Substitutions in a minibinder designed against a YbaK/aminoacyl-tRNA synthetase-associated domain

The starting design is a 63-residue helical minibinder that rests its second and third helices against a patch of helix, strand and loop on its target, a YbaK/aminoacyl-tRNA synthetase-associated domain-containing protein from Nocardiaceae. All structures and changes in binding described here come from computation, not measurement.

Target sequence: MNELHEQVAAALEEFRLPIVIHDHSSFELPVLSPNDVSRTLGISLGRITKSVLLQQQSGTRFVLAVCPIDRRIDMASISRHLGLGRLEVAVEASVSKKCGYQRLGVSPLGLPRDVVVVIDTSLMAYPTVVVGGGNVGIEVELSPWDLAEACNAQIVEITDG

Starting design: MLTLKDFTEEEKKVIKEARQDENFRNPGVIIMGIAPKYGLSTEQALELIAKLFEVFKEEKKKQ

Predicted structure:
Amino acid sequence: MNELHEQVAAALEEFRLPIVIHDHSSFELPVLSPNDVSRTLGISLGRITKSVLLQQQSGTRFVLAVCPIDRRIDMASISRHLGLGRLEVAVEASVSKKCGYQRLGVSPLGLPRDVVVVIDTSLMAYPTVVVGGGNVGIEVELSPWDLAEACNAQIVEITDG
Amino acid sequence: MLTLKDFTEEEKKVIKEARQDENFRNPGVIIMGIAPKYGLSTEQALELIAKLFEVFKEEKKKQ
Repeated sequence: MNELHEQVAAALEEFRLPIVIHDHSSFELPVLSPNDVSRTLGISLGRITKSVLLQQQSGTRFVLAVCPIDRRIDMASISRHLGLGRLEVAVEASVSKKCGYQRLGVSPLGLPRDVVVVIDTSLMAYPTVVVGGGNVGIEVELSPWDLAEACNAQIVEITDG
Repeated sequence: MLTLKDFTEEEKKVIKEARQDENFRNPGVIIMGIAPKYGLSTEQALELIAKLFEVFKEEKKKQ
């Protein structure tokens, strides 16, 4: 049985968000890829998200980008919108230190206030989306509107389409 | 800072109809359903949702 990371649980309680918890160990089929989650839940792959921590190449700022798992992040678009200059994918040590999560368990929930969260606009069209629960093998399903509010996120077109 | 002046007349009609939805739970889903009625493309509807969220976020800060 997998459990939410304490930071994620605290964020969910703070905002009193209506959510569904998906523990992959409870699934009838093993989870080997995002397709297995999509298939088990009966929702499109575009509602299954990835969260990627980015950092400035020439500064100290961090951005957490949330987009559909099957899309590619457009770092130039994020950089232009935020005015932060060139961005790069943060190394695992930085993810652990800055966010408190392992790379495979990253969630947009429960982040330090100085991490800017951006959510891809396409996600806002769905009744719910699935984000990481802060630990491997557990995810949270919630409305993208609630997610954006809880993360104090900016909603931006951040994928190549 | 976005205000009501930053919305087109078509966008305002979408917002007005969306607010009348008795089962309003997720503005994005409702707006996506209404937007074509007023001639908005998917891209335009997504942009409207993003703008509306920014207005919502700014209003919450004032409370």

Binder helix 2 and the loop before it lie along target residues Ala125 to Pro127 and reach Trp145. Helix 3 runs from the target's Thr121, past Ile155 and Trp145, to Glu149. Each round alters the best design so far, called the parent, and is compared with it. Substitutions always refer to the binder.

Round 1 introduces P27F+G28F in helix 2, where Pro27 rests on the target's Trp145 and Gly28 grazes its Met124. The binder bearing them is predicted to engage the target far less tightly than the parent does. No reliable bound arrangement emerges. Two large rings may not fit where compact residues sat, though their effects cannot be separated.

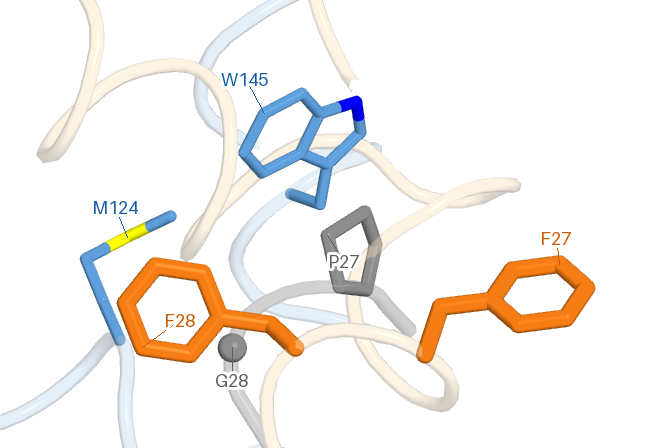
P27F+G28F overlaid on the parent's pose near target Met124 and Trp145, with old side chains in gray, new ones in orange and target residues in blue. Throughout, dashed lines are the polar contacts of just the one model drawn; the text follows the consensus of the predictions, so the two can differ.

Round 2 tests N26K+F56L. Loop residue Asn26 hydrogen-bonds to the target backbone at Tyr126 and Pro127, while Phe56 in helix 3 lies against the target's Trp145 and Glu149. When the pair is introduced, predicted binding declines sharply. The binder's placement becomes uncertain, perhaps because lysine cannot reproduce the short amide's hydrogen bonding, because leucine covers less of the tryptophan, or both.

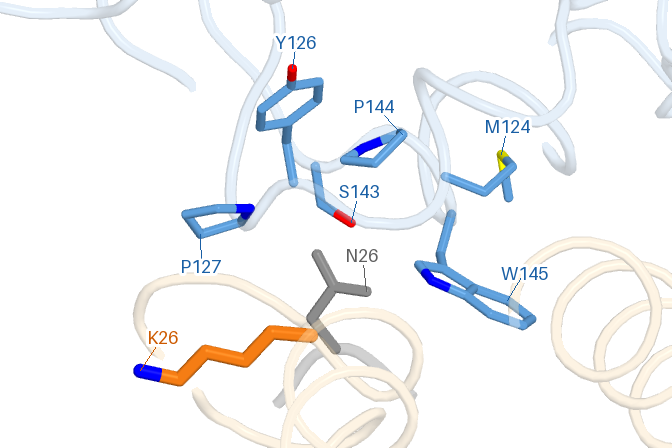
N26K beside target residues including Tyr126, Pro127 and Ser143.

Round 3 makes E54D in helix 3, where Glu54 only brushes target residues Ala153 to Ile155. E54D has essentially no effect on computed binding, and the parent is retained. Asp54 makes no lasting contact, suggesting that the glutamate's marginal contacts contribute little.

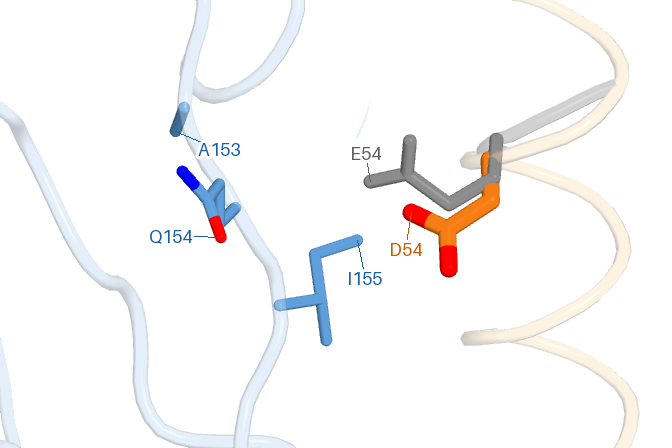
E54D near target Ala153, Gln154 and Ile155.

Round 4 combines L46N+I49Y in helix 3. Leu46 sits against the target's Thr121 and Ser122, and Ile49 against its Met124. This variant is expected to hold the target much more weakly than the parent does. It has no dependable pose. A polar amide may be a poor replacement for leucine, and tyrosine may crowd the methionine.

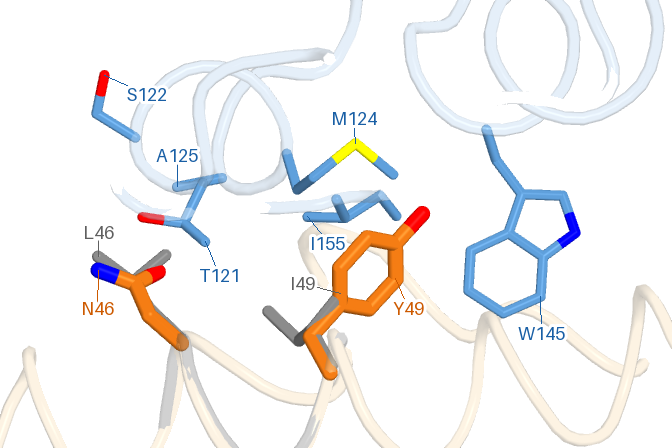
L46N+I49Y overlaid on the parent's pose near target Thr121, Ser122 and Met124.

Round 5 introduces G28S+F53Y. Gly28 lies just within reach of the target's Met124, and Phe53 in helix 3 nestles among its Trp145, Ala148, Glu149 and Ile155. With these substitutions, modelled binding falls steeply. The complex is no longer well defined. Each adds a hydroxyl group, which is costly to bury without a hydrogen-bond partner, so either could be responsible.

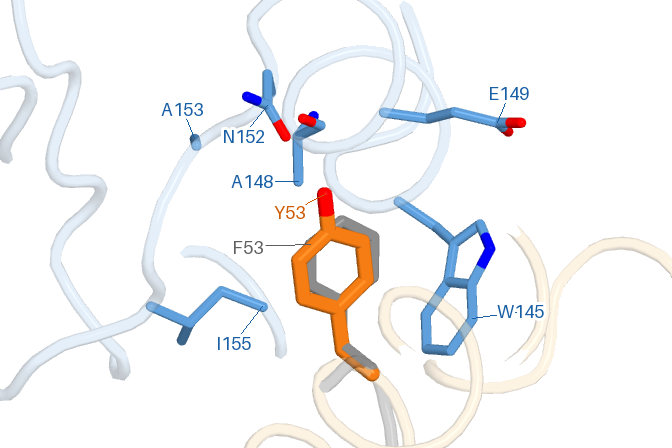
F53Y among target Trp145, Ala148, Glu149 and Ile155.

Round 6 tests K57Q at a helix 3 lysine that hydrogen-bonds to the backbone of the target's Ala153. K57Q leaves predicted binding about the same and is not carried forward. Gln57 bonds to the target's Asn152 instead, and binder Ile49 gains contact with Trp145. One polar contact apparently substitutes for another, with no need for the positive charge.

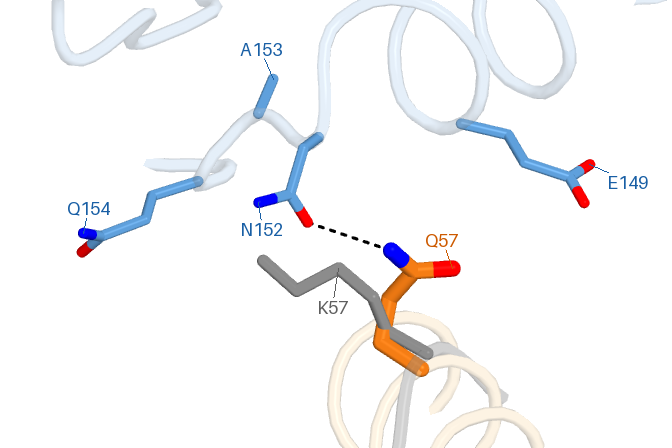
K57Q beside target Asn152 and Ala153.

Round 7 pairs L46E+A50L. Leu46 covers the target's Thr121 and Ser122, and Ala50, one helical turn along, meets its Ile155. The resulting binder is predicted to engage the target far less tightly than the parent does. It cannot be placed with confidence. Likely causes are a charge at a packing position and excess bulk where only a methyl group sat.

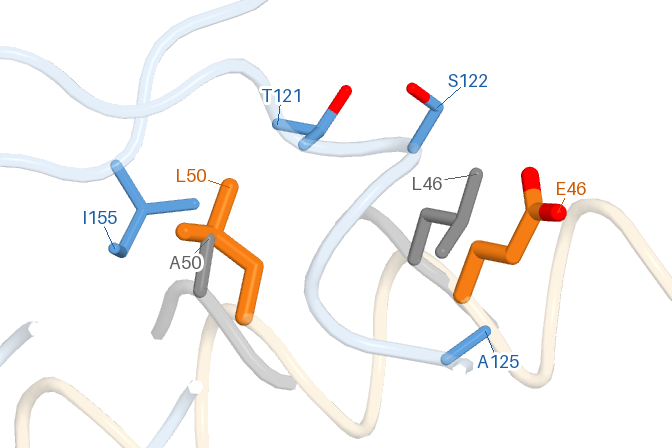
L46E+A50L near target Thr121, Ser122 and Ile155.

Round 8 makes I49S+A50V, at neighbors that touch the target's Met124 and Ile155, respectively. When both enter the parent, computed binding drops markedly. No convincing complex forms in the model. Serine gives up nonpolar surface, and the branched valine is both larger than alanine and less suited to a helix; either may matter.

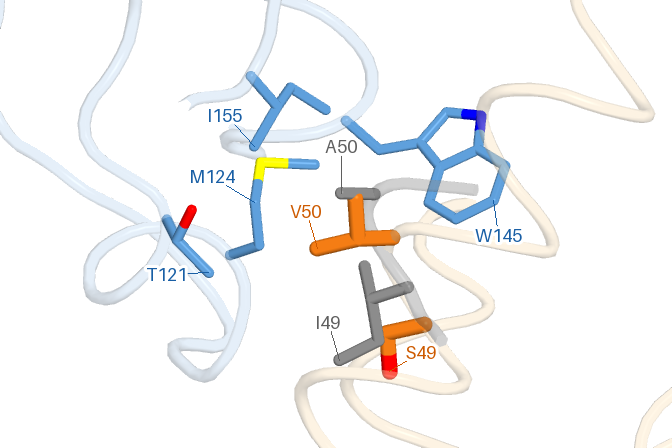
I49S+A50V near target Met124 and Ile155.

Round 9 changes only Leu46, the partner of the target's Thr121 and Ser122, with L46V. L46V plainly weakens predicted binding. Val46 still touches Thr121 but misses Ser122, and binder Val29 loses its contact with Tyr126. Together with the asparagine and glutamate variants, this suggests that the position needs both nonpolar character and leucine's reach.

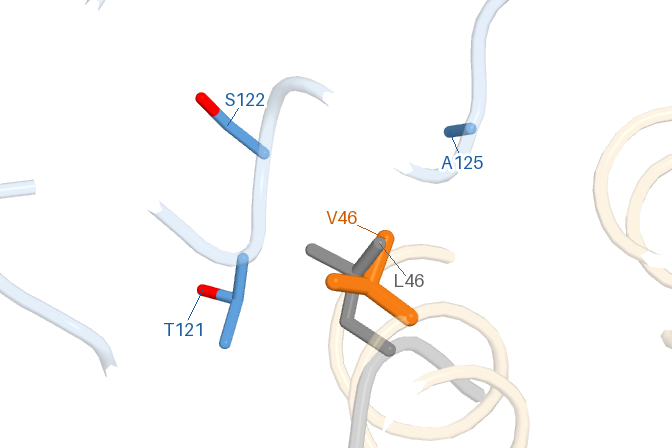
L46V beside target Thr121, Ser122 and Ala125.

Round 10 introduces P27L+F53L. Both original residues touch the target's Trp145, and Phe53 also meets Ala148, Glu149 and Ile155. The binder carrying the two leucines is expected to bind much less tightly than the parent does. Its pose is unresolved. Removing two rings from around the tryptophan probably spoils the fit, although neither change is tested alone.

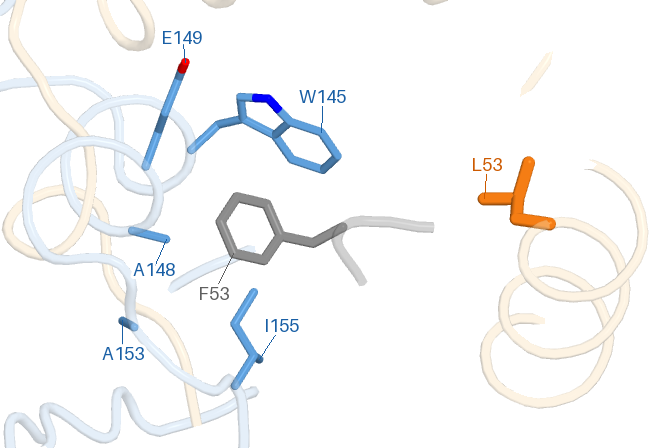
F53L overlaid on the parent's pose near target Trp145, Ala148, Glu149 and Ile155.

Round 11 applies F53I alone to the phenylalanine lodged between the target's Trp145 and Ile155. On its introduction, modelled binding declines severely. No trustworthy pose remains. Isoleucine is also hydrophobic, so the likely problem is shape: a shorter, branched side chain cannot fill the space of a flat ring.

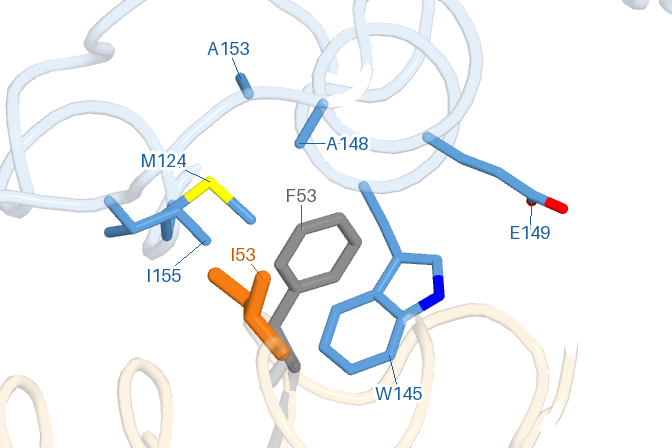
F53I overlaid on the parent's pose near target Trp145, Ala148 and Ile155.

Round 12 tests R19K+E22P, in helix 1 and the loop after it, where neither original residue has a steady target contact. The pair improves predicted binding, and this variant becomes the parent. Lys19 and Pro22 also stay clear of the target, so contacts do not explain the gain. Proline might stiffen the loop leading to Asn26, but neither substitution can be credited individually.

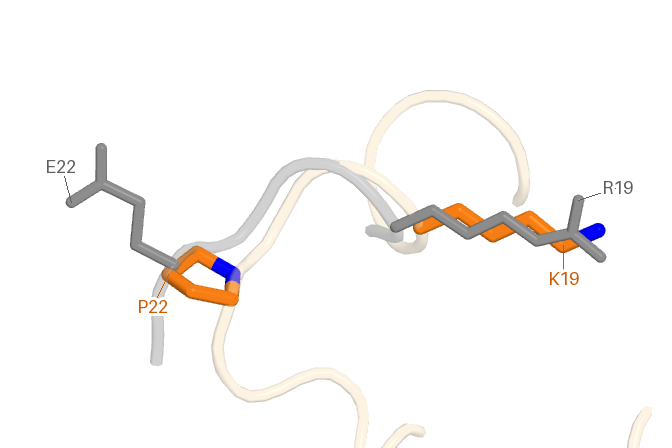
R19K+E22P, with no target residue close enough to be drawn.

Round 13 makes V29P near the start of helix 2, where Val29 leans on the target's Tyr126 and Pro127. The binder bearing V29P is predicted to engage the target more tightly than the parent does, and replaces it. Pro29 keeps those contacts and adds Ala125. Nearby, binder Arg25 gains a salt bridge to the target's Asp146, and Asn26 now packs against Ser143. Proline is readily accommodated in a helix's first turn, and its rigidity may settle the preceding loop against the target.

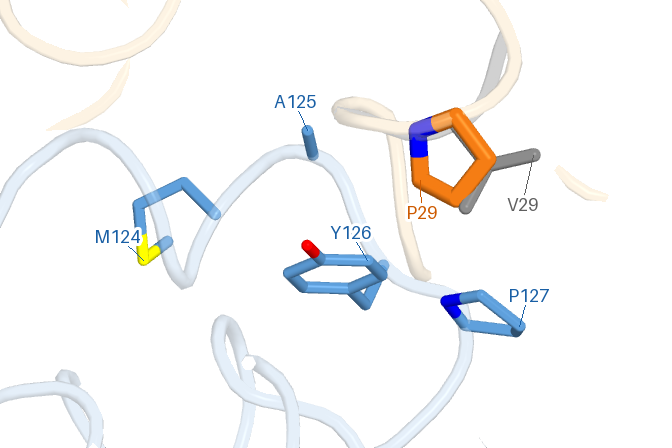
V29P beside target Ala125, Tyr126 and Pro127.

Round 14 applies F53I to the new parent, again replacing the ring that meets the target's Trp145, Ala148, Glu149 and Ile155. With this substitution, computed binding deteriorates greatly. The pose is once more indeterminate, so the gains elsewhere apparently cannot make up for the missing ring.

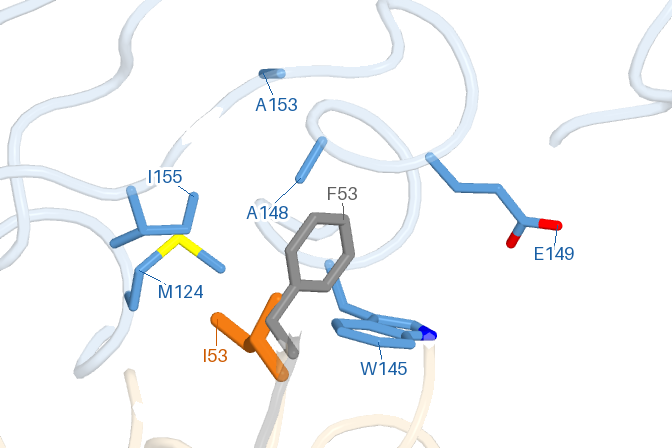
F53I near target Trp145, Ala148, Glu149 and Ile155.

Round 15 introduces F7L+T8S in the loop near the binder's N-terminus, which has no steady contact at either position. The pair has little effect on predicted binding and is not kept. Leu7 and Ser8 likewise remain off the interface, consistent with the neutral result.

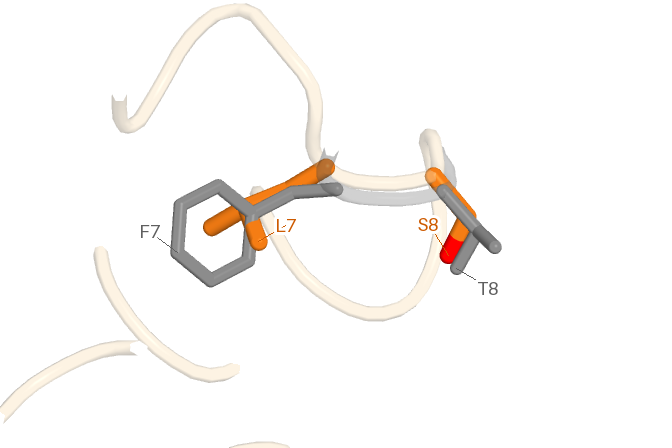
F7L+T8S, with no target residue near enough to be shown.

Round 16 tests L52Y in helix 3, where Leu52 touches the target's Trp145. This binder is expected to hold the target about as tightly as the parent, which stays in place. Tyr52 maintains the tryptophan contact without adding others, suggesting room for a larger side chain but no reward for it.

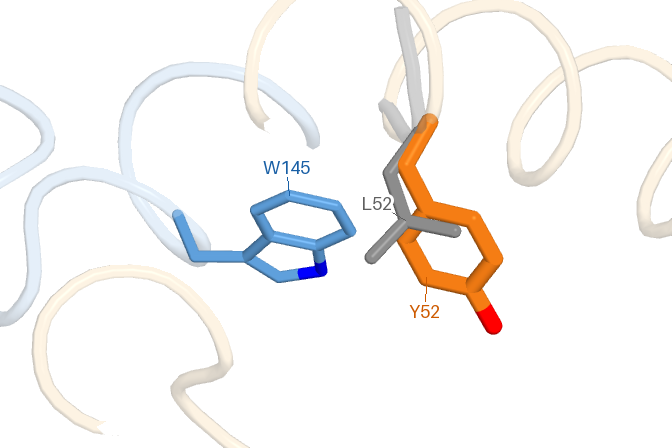
L52Y beside target Trp145.

Round 17 combines I15L+L52Y. Ile15 in helix 1 has no lasting target contact, while Leu52 borders Trp145. When both are introduced, modelled binding holds roughly steady, and the parent is unchanged. Tyr52 again rests on Trp145 and Leu15 stays off the target, so the helix 1 change seems to add nothing.

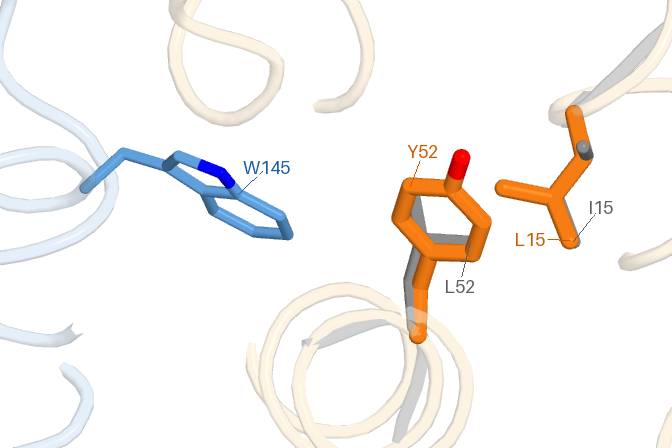
I15L+L52Y, with target Trp145 drawn.

Round 18 makes F53M at the residue surrounded by the target's Trp145, Ala148, Glu149 and Ile155. F53M clearly weakens predicted binding. Met53 retains a defined pose and touches Trp145, Ala148 and Ile155, but loses Glu149. Its long, flexible chain probably fills the site better than isoleucine does, yet less fully than phenylalanine.

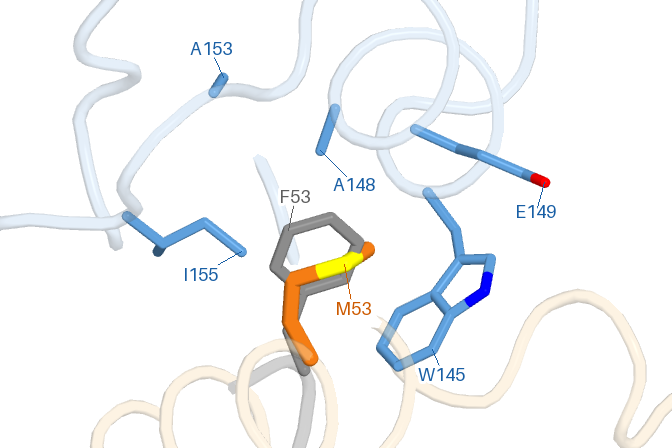
F53M among target Trp145, Ala148, Glu149 and Ile155.

The best design overall is the round 13 variant, carrying R19K+E22P+V29P. It is predicted to bind far better than the starting design, with a confidently modelled interface.

Final design: MLTLKDFTEEEKKVIKEAKQDPNFRNPGPIIMGIAPKYGLSTEQALELIAKLFEVFKEEKKKQ

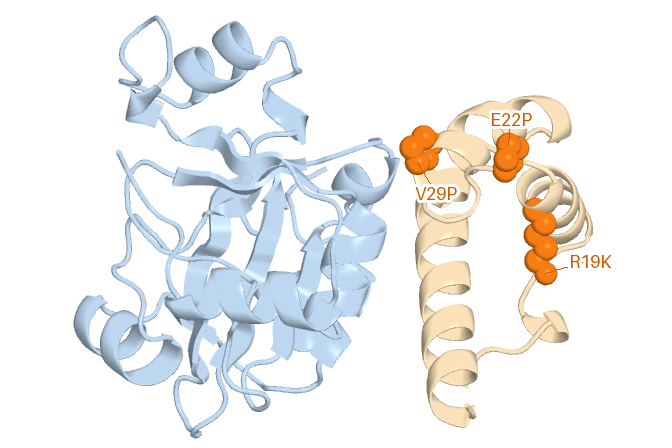
The final complex, with the target in pale blue, the binder in pale orange and side chains that differ from the start as orange spheres.

For this target, the predictions favor a closely fitted nonpolar face on binder helix 3. Position 53 does best with phenylalanine between the target's Trp145 and Ile155, and position 46 with leucine against Thr121 and Ser122. Binder Pro27 and Phe56 on Trp145, Ile49 on Met124 and a small Ala50 on Ile155 are also worth keeping, although they change only in pairs. Position 52 accepts leucine or tyrosine.

The models also favor proline at binder position 29 against target Ala125 to Pro127, along with the Lys19 and Pro22 pair away from the interface. Polar contacts frame the core: binder Arg25 with Asp146, Asn26 with the Pro127 backbone, and Lys60 with Glu149, while position 57 accepts lysine or glutamine. Binder Glu43 remains near the like-charged Glu157, a possible cost that is untested. The changes to avoid are replacing the Phe53 ring, shortening Leu46 and, on the evidence of paired substitutions, adding bulk at positions 27, 28 and 50 or polar groups at 46 and 49.